# Substitutions in an antibody Fv directed at ribosomal protein bS6

A tyrosine on a loop of the target, the small ribosomal subunit protein bS6 of Hydrogenovibrio crunogenus, lay surrounded by side chains from both domains of the starting antibody Fv. All structures and binding effects described here were computed, and none were measured.

Target sequence: MRHYEVVFLVHPDQSEQVPAMIERYRGLIEENGGAIHRLEDWGRRQLAYLINKVHKAHYILMNIECDQETLKELENLFYYNDAVLRDMFIKRNEAVTEPSVMASQKEDKRRGDK

Starting Fv: VH: QVQLQESGPGLVKPSETLSLTCTVSGFSRKYKFVHWVRQAPGKGLEWLGVIDTSGLAYYNTPFTSRLTISVDTSKNQFSLKLSSVTAADTAVYYCARDNFLANDHWGQGTLVTVSS VL: EIVLTQSPDFQSVTPKEKVTITCRASQSIEFYLHWYQQKPDQSPKLLIKHVYFLDSGIPSRFSGSGSGTDFTLTINSLEAEDAATYYCQQTYVLPLTFGQGTKLEIK

A model of the two together, with the target as the first chain:
Amino acid sequence: MRHYEVVFLVHPDQSEQVPAMIERYRGLIEENGGAIHRLEDWGRRQLAYLINKVHKAHYILMNIECDQETLKELENLFYYNDAVLRDMFIKRNEAVTEPSVMASQKEDKRRGDK
Amino acid sequence: QVQLQESGPGLVKPSETLSLTCTVSGFSRKYKFVHWVRQAPGKGLEWLGVIDTSGLAYYNTPFTSRLTISVDTSKNQFSLKLSSVTAADTAVYYCARDNFLANDHWGQGTLVTVSS
Amino acid sequence: EIVLTQSPDFQSVTPKEKVTITCRASQSIEFYLHWYQQKPDQSPKLLIKHVYFLDSGIPSRFSGSGSGTDFTLTINSLEAEDAATYYCQQTYVLPLTFGQGTKLEIK
């Protein structure tokens, strides 16, 4: 088992599918003995230039623990899902559980936007 | 696995056009952006522009009249042309891939000298 | 255009010491700030993306902090191979811009 930090960007028109996507990935990770140590929904964020003709994307952060087979399967799920614009996997030496700075900003912004 | 390699003439005469090619290998369908950055001798980094594989390009403001960035997807090649060069355009020119708006892979760079 | 001003321009440092480099933006760039290291005659190397996230293979002695306009790169226990020039970059709005650089030398 190794630790990974995962950031992926979802097409803004597909934001409503994010909860179902997260549950699918959680199932894959946990059914194979892994764990999700941090999960944050950063919401829609502006991009400096267009990616796939959109100027916003829905950002998700996950810190996971999984084996290499689970990692490869998750990479394949991102690769074949057209709603996933970008994905990034960063190996970590340990679990990350502390909320990111973006989690605090996301909560404040959500209240303001409502 | 991702590799970028710049190529082109090392010497260009004043008033002529500087032409460079960046060949990219090991890319995936999701890493579709290439940036051009230059560095004059002893100076800092200067962003020139970015292009995606559809050919949509964005340029730094001082270069909008002289700079063209293009792509040939059949060859995985990105090109830079800078017209009407002067000695001020002497620099090392880099191409770089972005991932989440950060340039995680850079070419080795190529020195272009503008000299009469 | 967003100007990034780094401080200091140059610092002579001793191994094992904590080193701090700052980057100040002329307006808020939220978290769209990245740090690069460049050794002599080498290409820039990404260290930290989006203020906080170490790129793959970057030693944990490097860390980033800040938000909005004020950002810091910290090297917790300097090693000799960390002698290099460090650049911040913003990717919040076009045109993308770099700081002027901070050169670290080993005493």

Numbering is sequential along each chain; antibody residues carry the prefix VH or VL, and unprefixed residues belong to the target. The loop tyrosine, Tyr49, formed hydrogen bonds with VH His35 and VH Asp98 and lay against VH Phe33, VH Val50, VH Tyr58, VH Leu101 and VL Leu94. Each variant was made from, and compared with, the best design so far, termed the incumbent.

(1) VH phenylalanine 100 was changed to histidine in CDR-H3. The phenyl ring had rested on a strand surface comprising Val7, Phe8, Leu9, Arg86, Asp87 and Met88. Predicted binding was weaker, and the starting design remained the incumbent. The variant could not be placed reliably, but a smaller, more polar ring probably suited this largely hydrophobic patch less well.

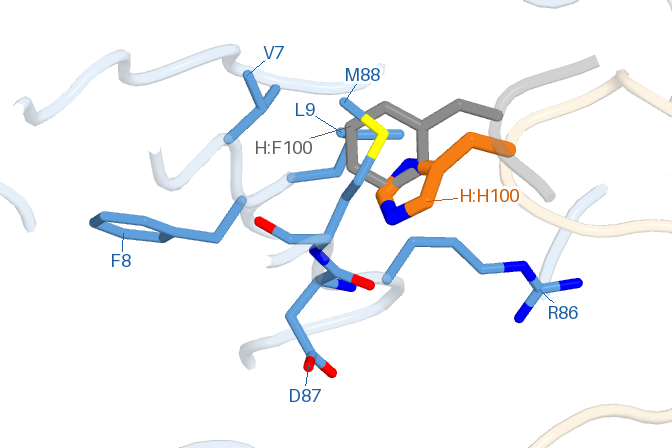
VH phenylalanine 100 (gray) to histidine (orange), with target residues including Val7, Leu9, Arg86 and Met88 (blue). Throughout, dashed lines are the polar contacts of just the one model drawn; only those that persist from model to model count as bonds in the text.

(2) In CDR-L3, VL tyrosine 92, which only grazed Ala48, was changed to valine. Predicted binding was essentially unchanged, so the substitution was not kept. Valine made marginal contact with Leu47 and Ala48, while VL Tyr32 settled against Gln46. The position appeared too peripheral for either side chain to contribute much.

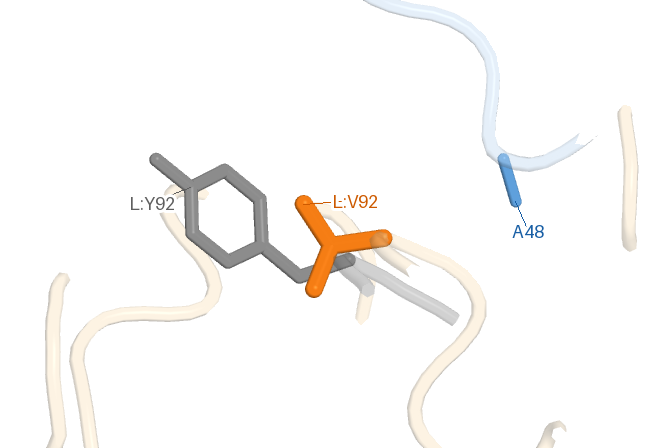
VL tyrosine 92 to valine, beside target Ala48.

(3) This variant combined VL phenylalanine 53 to tyrosine in CDR-L2 with VL leucine 94 to alanine in CDR-L3. The phenylalanine had contacted Glu5, Trp42 and Leu61, and the leucine Tyr49. The pair was computed to be favorable, and the variant became the incumbent. VL Tyr53 hydrogen-bonded to Glu5 and lay against Glu5, Met88 and Ile90, whereas VL Ala94 scarcely reached Ala48. Elsewhere, VH Lys30 gained a hydrogen bond to the Tyr79 backbone, VL Tyr32 bonded to Tyr59, VH Tyr31 met Ile51, and VH Arg29 lost its packing against Tyr79. Pairing a hydroxyl with a carboxylate plausibly helped, although neither substitution was tested alone.

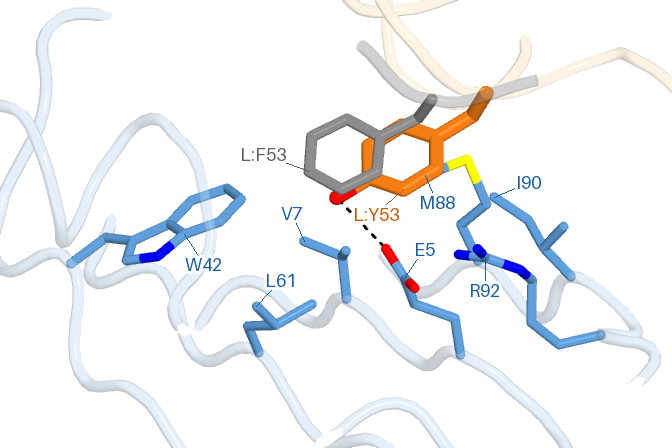
VL phenylalanine 53 to tyrosine, with target Glu5, Trp42, Leu61, Met88 and Ile90.

(4) VL glutamate 30, the CDR-L1 salt-bridge partner of Arg45, was shortened to aspartate. The computed effect was about neutral, and the incumbent stood. Aspartate preserved the bridge, though VH Lys30 lost its bond to the Tyr79 backbone. Either acid seemed able to reach the flexible arginine.

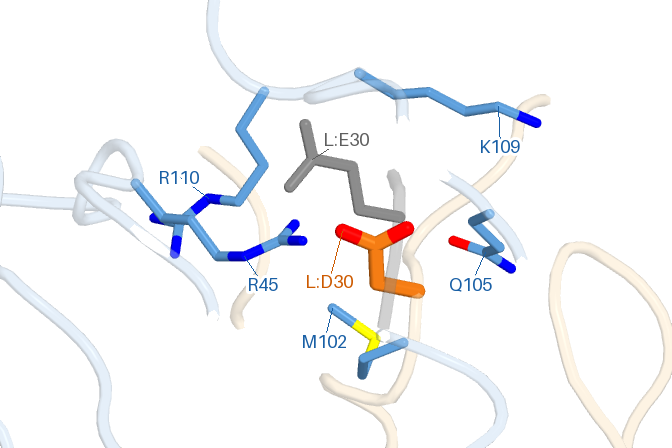
VL glutamate 30 to aspartate, near target Arg45, Met102 and Gln105.

(5) VH phenylalanine 100, seated on Val7, Leu9, Arg86, Asp87 and Met88, was enlarged to tryptophan. Predicted binding was much weaker, and phenylalanine was retained. No dependable bound arrangement emerged. Taken with the histidine variant, this suggested that aromaticity alone was insufficient and that the site favored the dimensions of a phenyl ring.

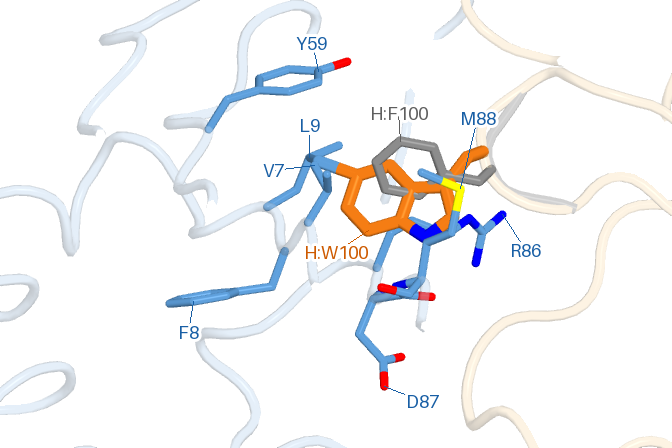
VH phenylalanine 100 to tryptophan, with target Val7, Leu9, Tyr59 and Met88.

(6) CDR-H1 received both VH arginine 29 to leucine and VH tyrosine 31 to tryptophan. The arginine had lightly touched Tyr79 and Asp87; the tyrosine had contacted Ile51, Asn52 and Leu85 and hydrogen-bonded to Asn52. Together the substitutions were computed to be strongly unfavorable and were discarded. The modelled complex was too uncertain to distinguish among lost charge, a lost hydroxyl and added bulk as causes.

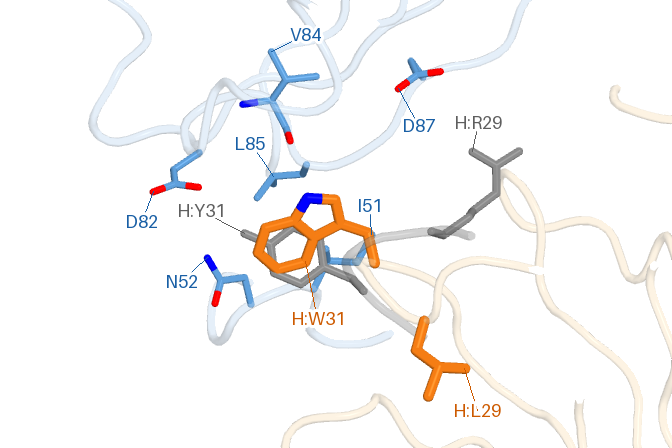
VH arginine 29 to leucine and VH tyrosine 31 to tryptophan, with target Ile51, Asn52, Leu85 and Asp87.

(7) VL leucine 96, in CDR-L3 at the fringe of Ala48 and Tyr49, was changed to histidine. The variant had weaker predicted binding and was set aside. Histidine packed against Tyr49, but VH His35 ceased to do so, and VH Tyr31 lost contact with Ile51. The polar ring may have disturbed more packing than it supplied.

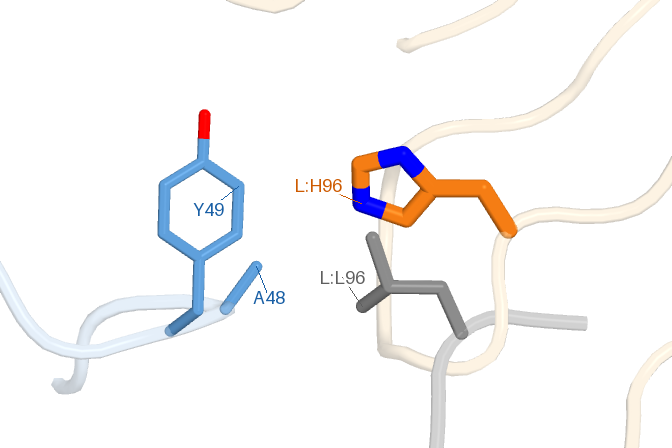
VL leucine 96 to histidine, beside target Ala48 and Tyr49.

(8) VH aspartate 98 was changed to glutamine in CDR-H3. Its carboxylate had formed a hydrogen bond with Tyr49 and a salt bridge with Arg86. The substitution was computed to be unfavorable, leaving the incumbent in place. New contacts could not be assigned with confidence; a longer, neutral amide presumably reproduced neither the geometry nor the charge of aspartate.

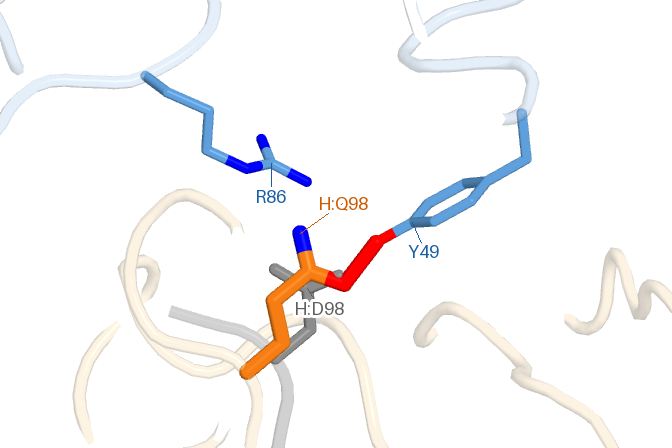
VH aspartate 98 to glutamine, with target Tyr49 and Arg86.

(9) In CDR-H1, VH phenylalanine 33, which lay against Tyr49, Ile51 and Arg86, was changed to methionine. Predicted binding was much stronger, making this variant the incumbent. Methionine kept only the Tyr49 contact. Nearby, VH Tyr31 left Ile51 and Asn52 to lie against Arg86 and hydrogen-bond to Asp87, and the VH Lys30 backbone bonded to Arg86. A slimmer, flexible side chain may have let the whole loop seat better on the target strand.

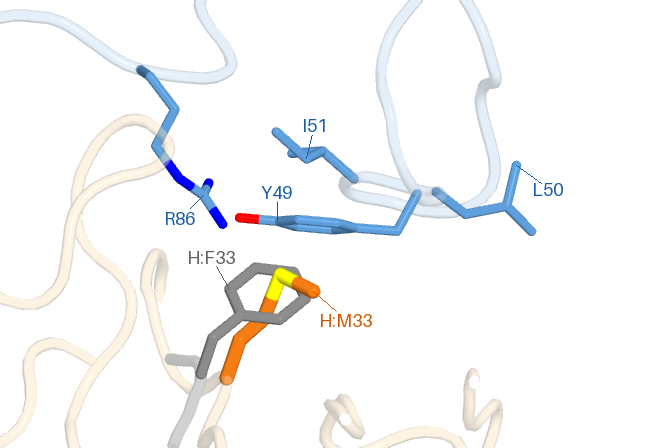
VH phenylalanine 33 to methionine, with target Tyr49, Leu50, Ile51 and Arg86.

(10) VH leucine 101, a CDR-H3 residue in contact with Tyr49, was changed to valine. This was computed to be highly unfavorable and was not carried forward. The variant had no reliably defined position on the target. Valine, being shorter and β-branched, may have fallen short of Tyr49 or distorted the loop bearing VH Phe100.

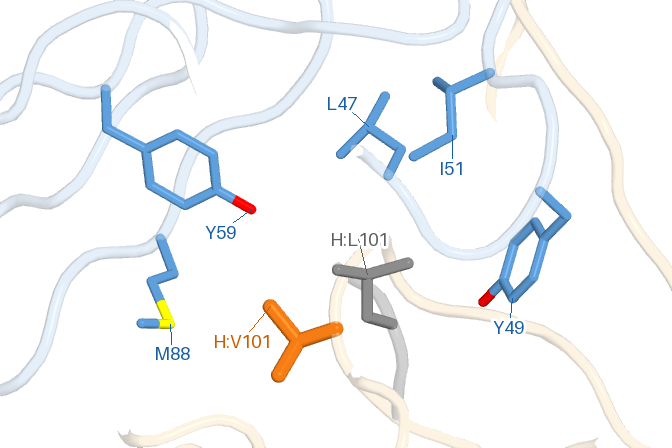
VH leucine 101 to valine, superimposed on the incumbent's pose, with target Leu47, Tyr49, Ile51, Tyr59 and Met88.

(11) VH serine 54 to aspartate in CDR-H2 was paired with VL glutamate 30 to aspartate. The serine had just brushed Lys53, and the glutamate had bridged to Arg45. Predicted binding was weaker, and neither substitution was kept. VH Asp54 formed a salt bridge with Lys53 and VL Asp30 maintained that with Arg45, so the contacts did not explain the result. The VL substitution had been neutral in an earlier incumbent, which tentatively implicated VH Asp54, perhaps through the cost of desolvating its charge.

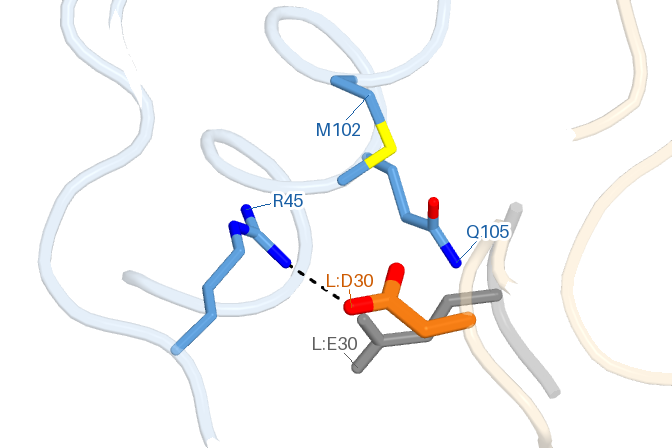
VL glutamate 30 to aspartate, with target Arg45, Met102 and Gln105.

(12) VL tyrosine 32 was changed to phenylalanine in CDR-L1, where it had both touched and hydrogen-bonded to Tyr59. Removing the hydroxyl was computed to be unfavorable, so tyrosine stayed. The ring still lay against Tyr59, leaving the missing hydrogen bond as the likely cause.

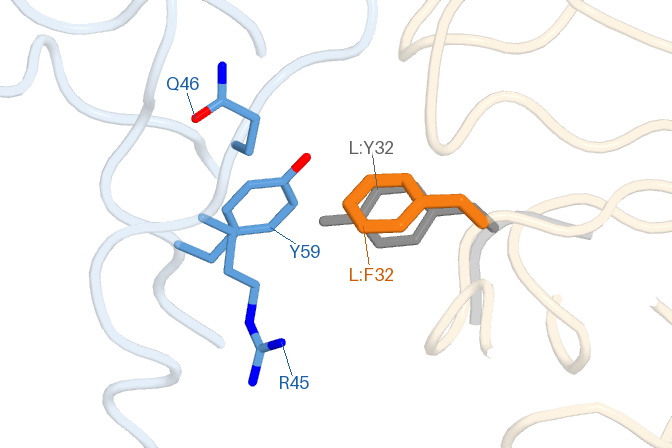
VL tyrosine 32 to phenylalanine, with target Arg45, Gln46 and Tyr59.

(13) VH tyrosine 58 was changed to glutamate in CDR-H2. The tyrosine had contacted Tyr49 and Leu50 and hydrogen-bonded to the Leu50 backbone. With far stronger predicted binding, this variant replaced the incumbent. Glutamate preserved those interactions and added a hydrogen bond to His55, while VH Met33 reached Ile51 and VL His50 reached Met88. Its methylene groups apparently supplied enough packing, with the carboxylate offering a better partner for the target histidine.

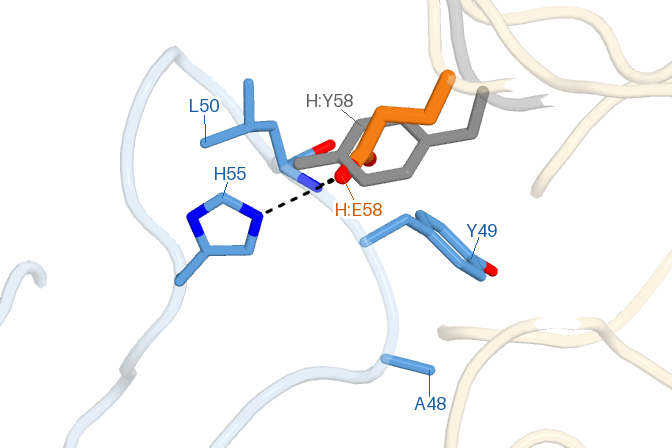
VH tyrosine 58 to glutamate, with target Ala48, Tyr49, Leu50 and His55.

(14) VH phenylalanine 100 to tyrosine was combined with VL tyrosine 53 to methionine. The former residue had covered Val7, Leu9, Arg86, Asp87 and Met88; the latter had bonded to Glu5 and contacted Glu5, Met88 and Ile90. The combination was computed to be strongly unfavorable and was dropped. VH Tyr100 no longer packed against Arg86 or Asp87, and VL Met53 retained only Ile90. Also lost were the bond from VL Tyr32 to Tyr59 and the packing of VH Glu58 against Leu50 and VL His50 against Met88. Either substitution could have driven this loosening.

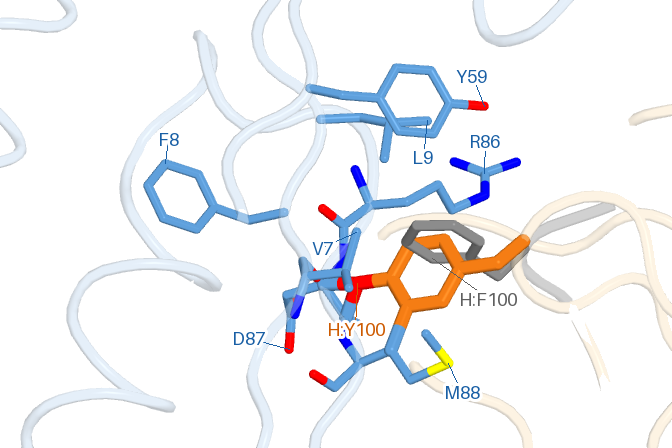
VH phenylalanine 100 to tyrosine, with target Val7, Leu9, Arg86, Asp87 and Met88.

(15) VH lysine 30 was changed to tryptophan in CDR-H1. The lysine had lain along Tyr79 and hydrogen-bonded to the backbones of Phe78, Tyr79, Asn81 and Val84. Predicted binding became weaker, and the incumbent was retained. Tryptophan contacted Phe78, Tyr79, Val84 and Asp87 and kept the main-chain bond to Arg86, but the side-chain hydrogen bonds disappeared. Broader packing apparently could not replace an ammonium group among the carbonyls at a helix end.

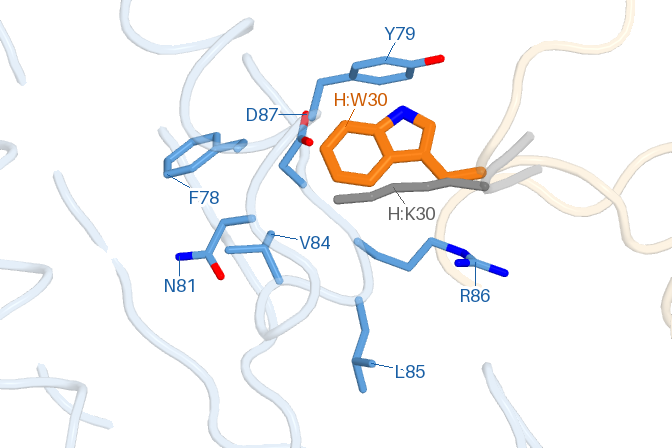
VH lysine 30 to tryptophan, with target Phe78, Tyr79, Asn81, Val84 and Asp87.

(16) VH aspartate 98, which in this incumbent touched and hydrogen-bonded to Tyr49, was changed to serine. Much weaker predicted binding followed, and aspartate was kept. No trustworthy complex was obtained. Since both the longer glutamine and the shorter serine had fared worse, a well-positioned carboxylate was probably what mattered.

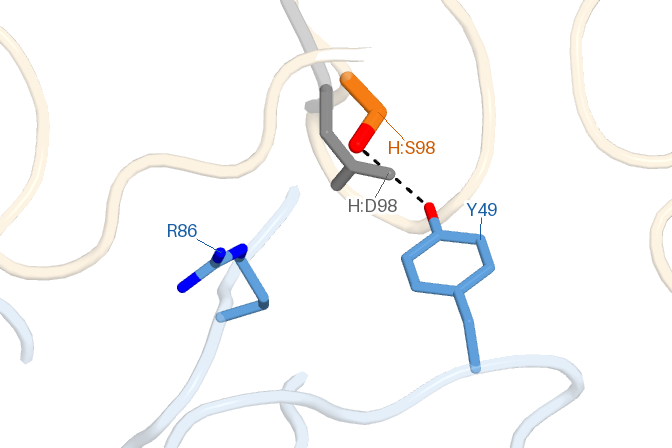
VH aspartate 98 to serine, with target Tyr49 and Arg86.

(17) VH phenylalanine 100, still resting on Val7, Leu9, Arg86, Asp87 and Met88, was changed to asparagine. The substitution was computed to be very unfavorable and was not adopted. Asparagine touched Arg86 and hydrogen-bonded to the Asp87 backbone but gave up Val7, Leu9 and Met88; VH Glu58 also lost its packing against Leu50. The new polar bond seemed poor compensation for uncovering the hydrophobic patch.

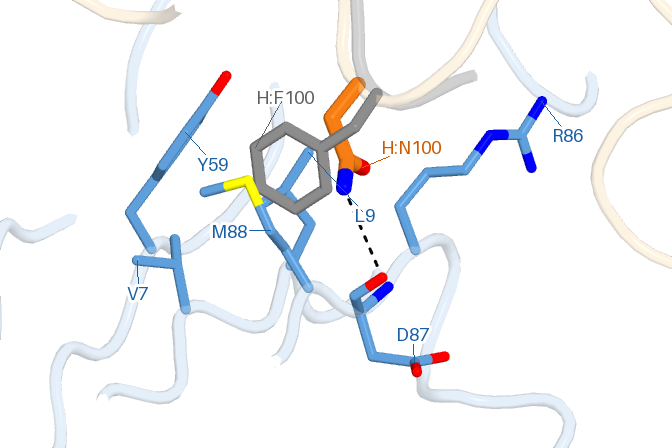
VH phenylalanine 100 to asparagine, with target Val7, Leu9, Arg86, Asp87 and Met88.

The best design overall was variant 13, which carried VH phenylalanine 33 to methionine, VH tyrosine 58 to glutamate, VL phenylalanine 53 to tyrosine and VL leucine 94 to alanine. Its predicted binding was far stronger than that of the starting Fv, and its interface was modelled with confidence.

Final Fv: VH: QVQLQESGPGLVKPSETLSLTCTVSGFSRKYKMVHWVRQAPGKGLEWLGVIDTSGLAEYNTPFTSRLTISVDTSKNQFSLKLSSVTAADTAVYYCARDNFLANDHWGQGTLVTVSS VL: EIVLTQSPDFQSVTPKEKVTITCRASQSIEFYLHWYQQKPDQSPKLLIKHVYYLDSGIPSRFSGSGSGTDFTLTINSLEAEDAATYYCQQTYVAPLTFGQGTKLEIK

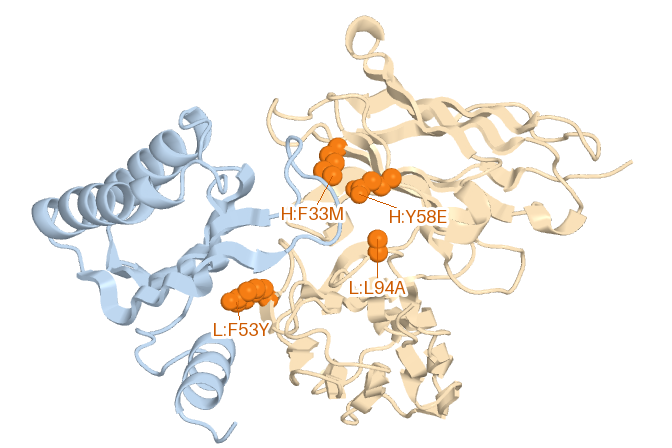
The final complex, with the target in pale blue, the Fv in pale orange and the side chains that differ from the start as orange spheres.

The predictions favored a binder that enclosed Tyr49 with a short carboxylate at VH 98, leucine at VH 101 and flexible methionine at VH 33, while glutamate at VH 58 engaged the Leu50 backbone and His55. The Val7, Leu9 and Met88 patch was best served by a plain phenyl ring at VH 100. Around this core, they favored lysine at VH 30 for the target's backbone carbonyls and a tyrosine hydroxyl at VL 32 for Tyr59, and accepted either acid at VL 30 for Arg45. Tyrosine at VL 53, facing Glu5, was supported only by paired substitutions. The predictions argued against enlarging VH 100 or making it polar, neutralizing VH 98, shortening VH 101, placing histidine at VL 96, and trading the hydrogen bonds of VH 30 for bulk.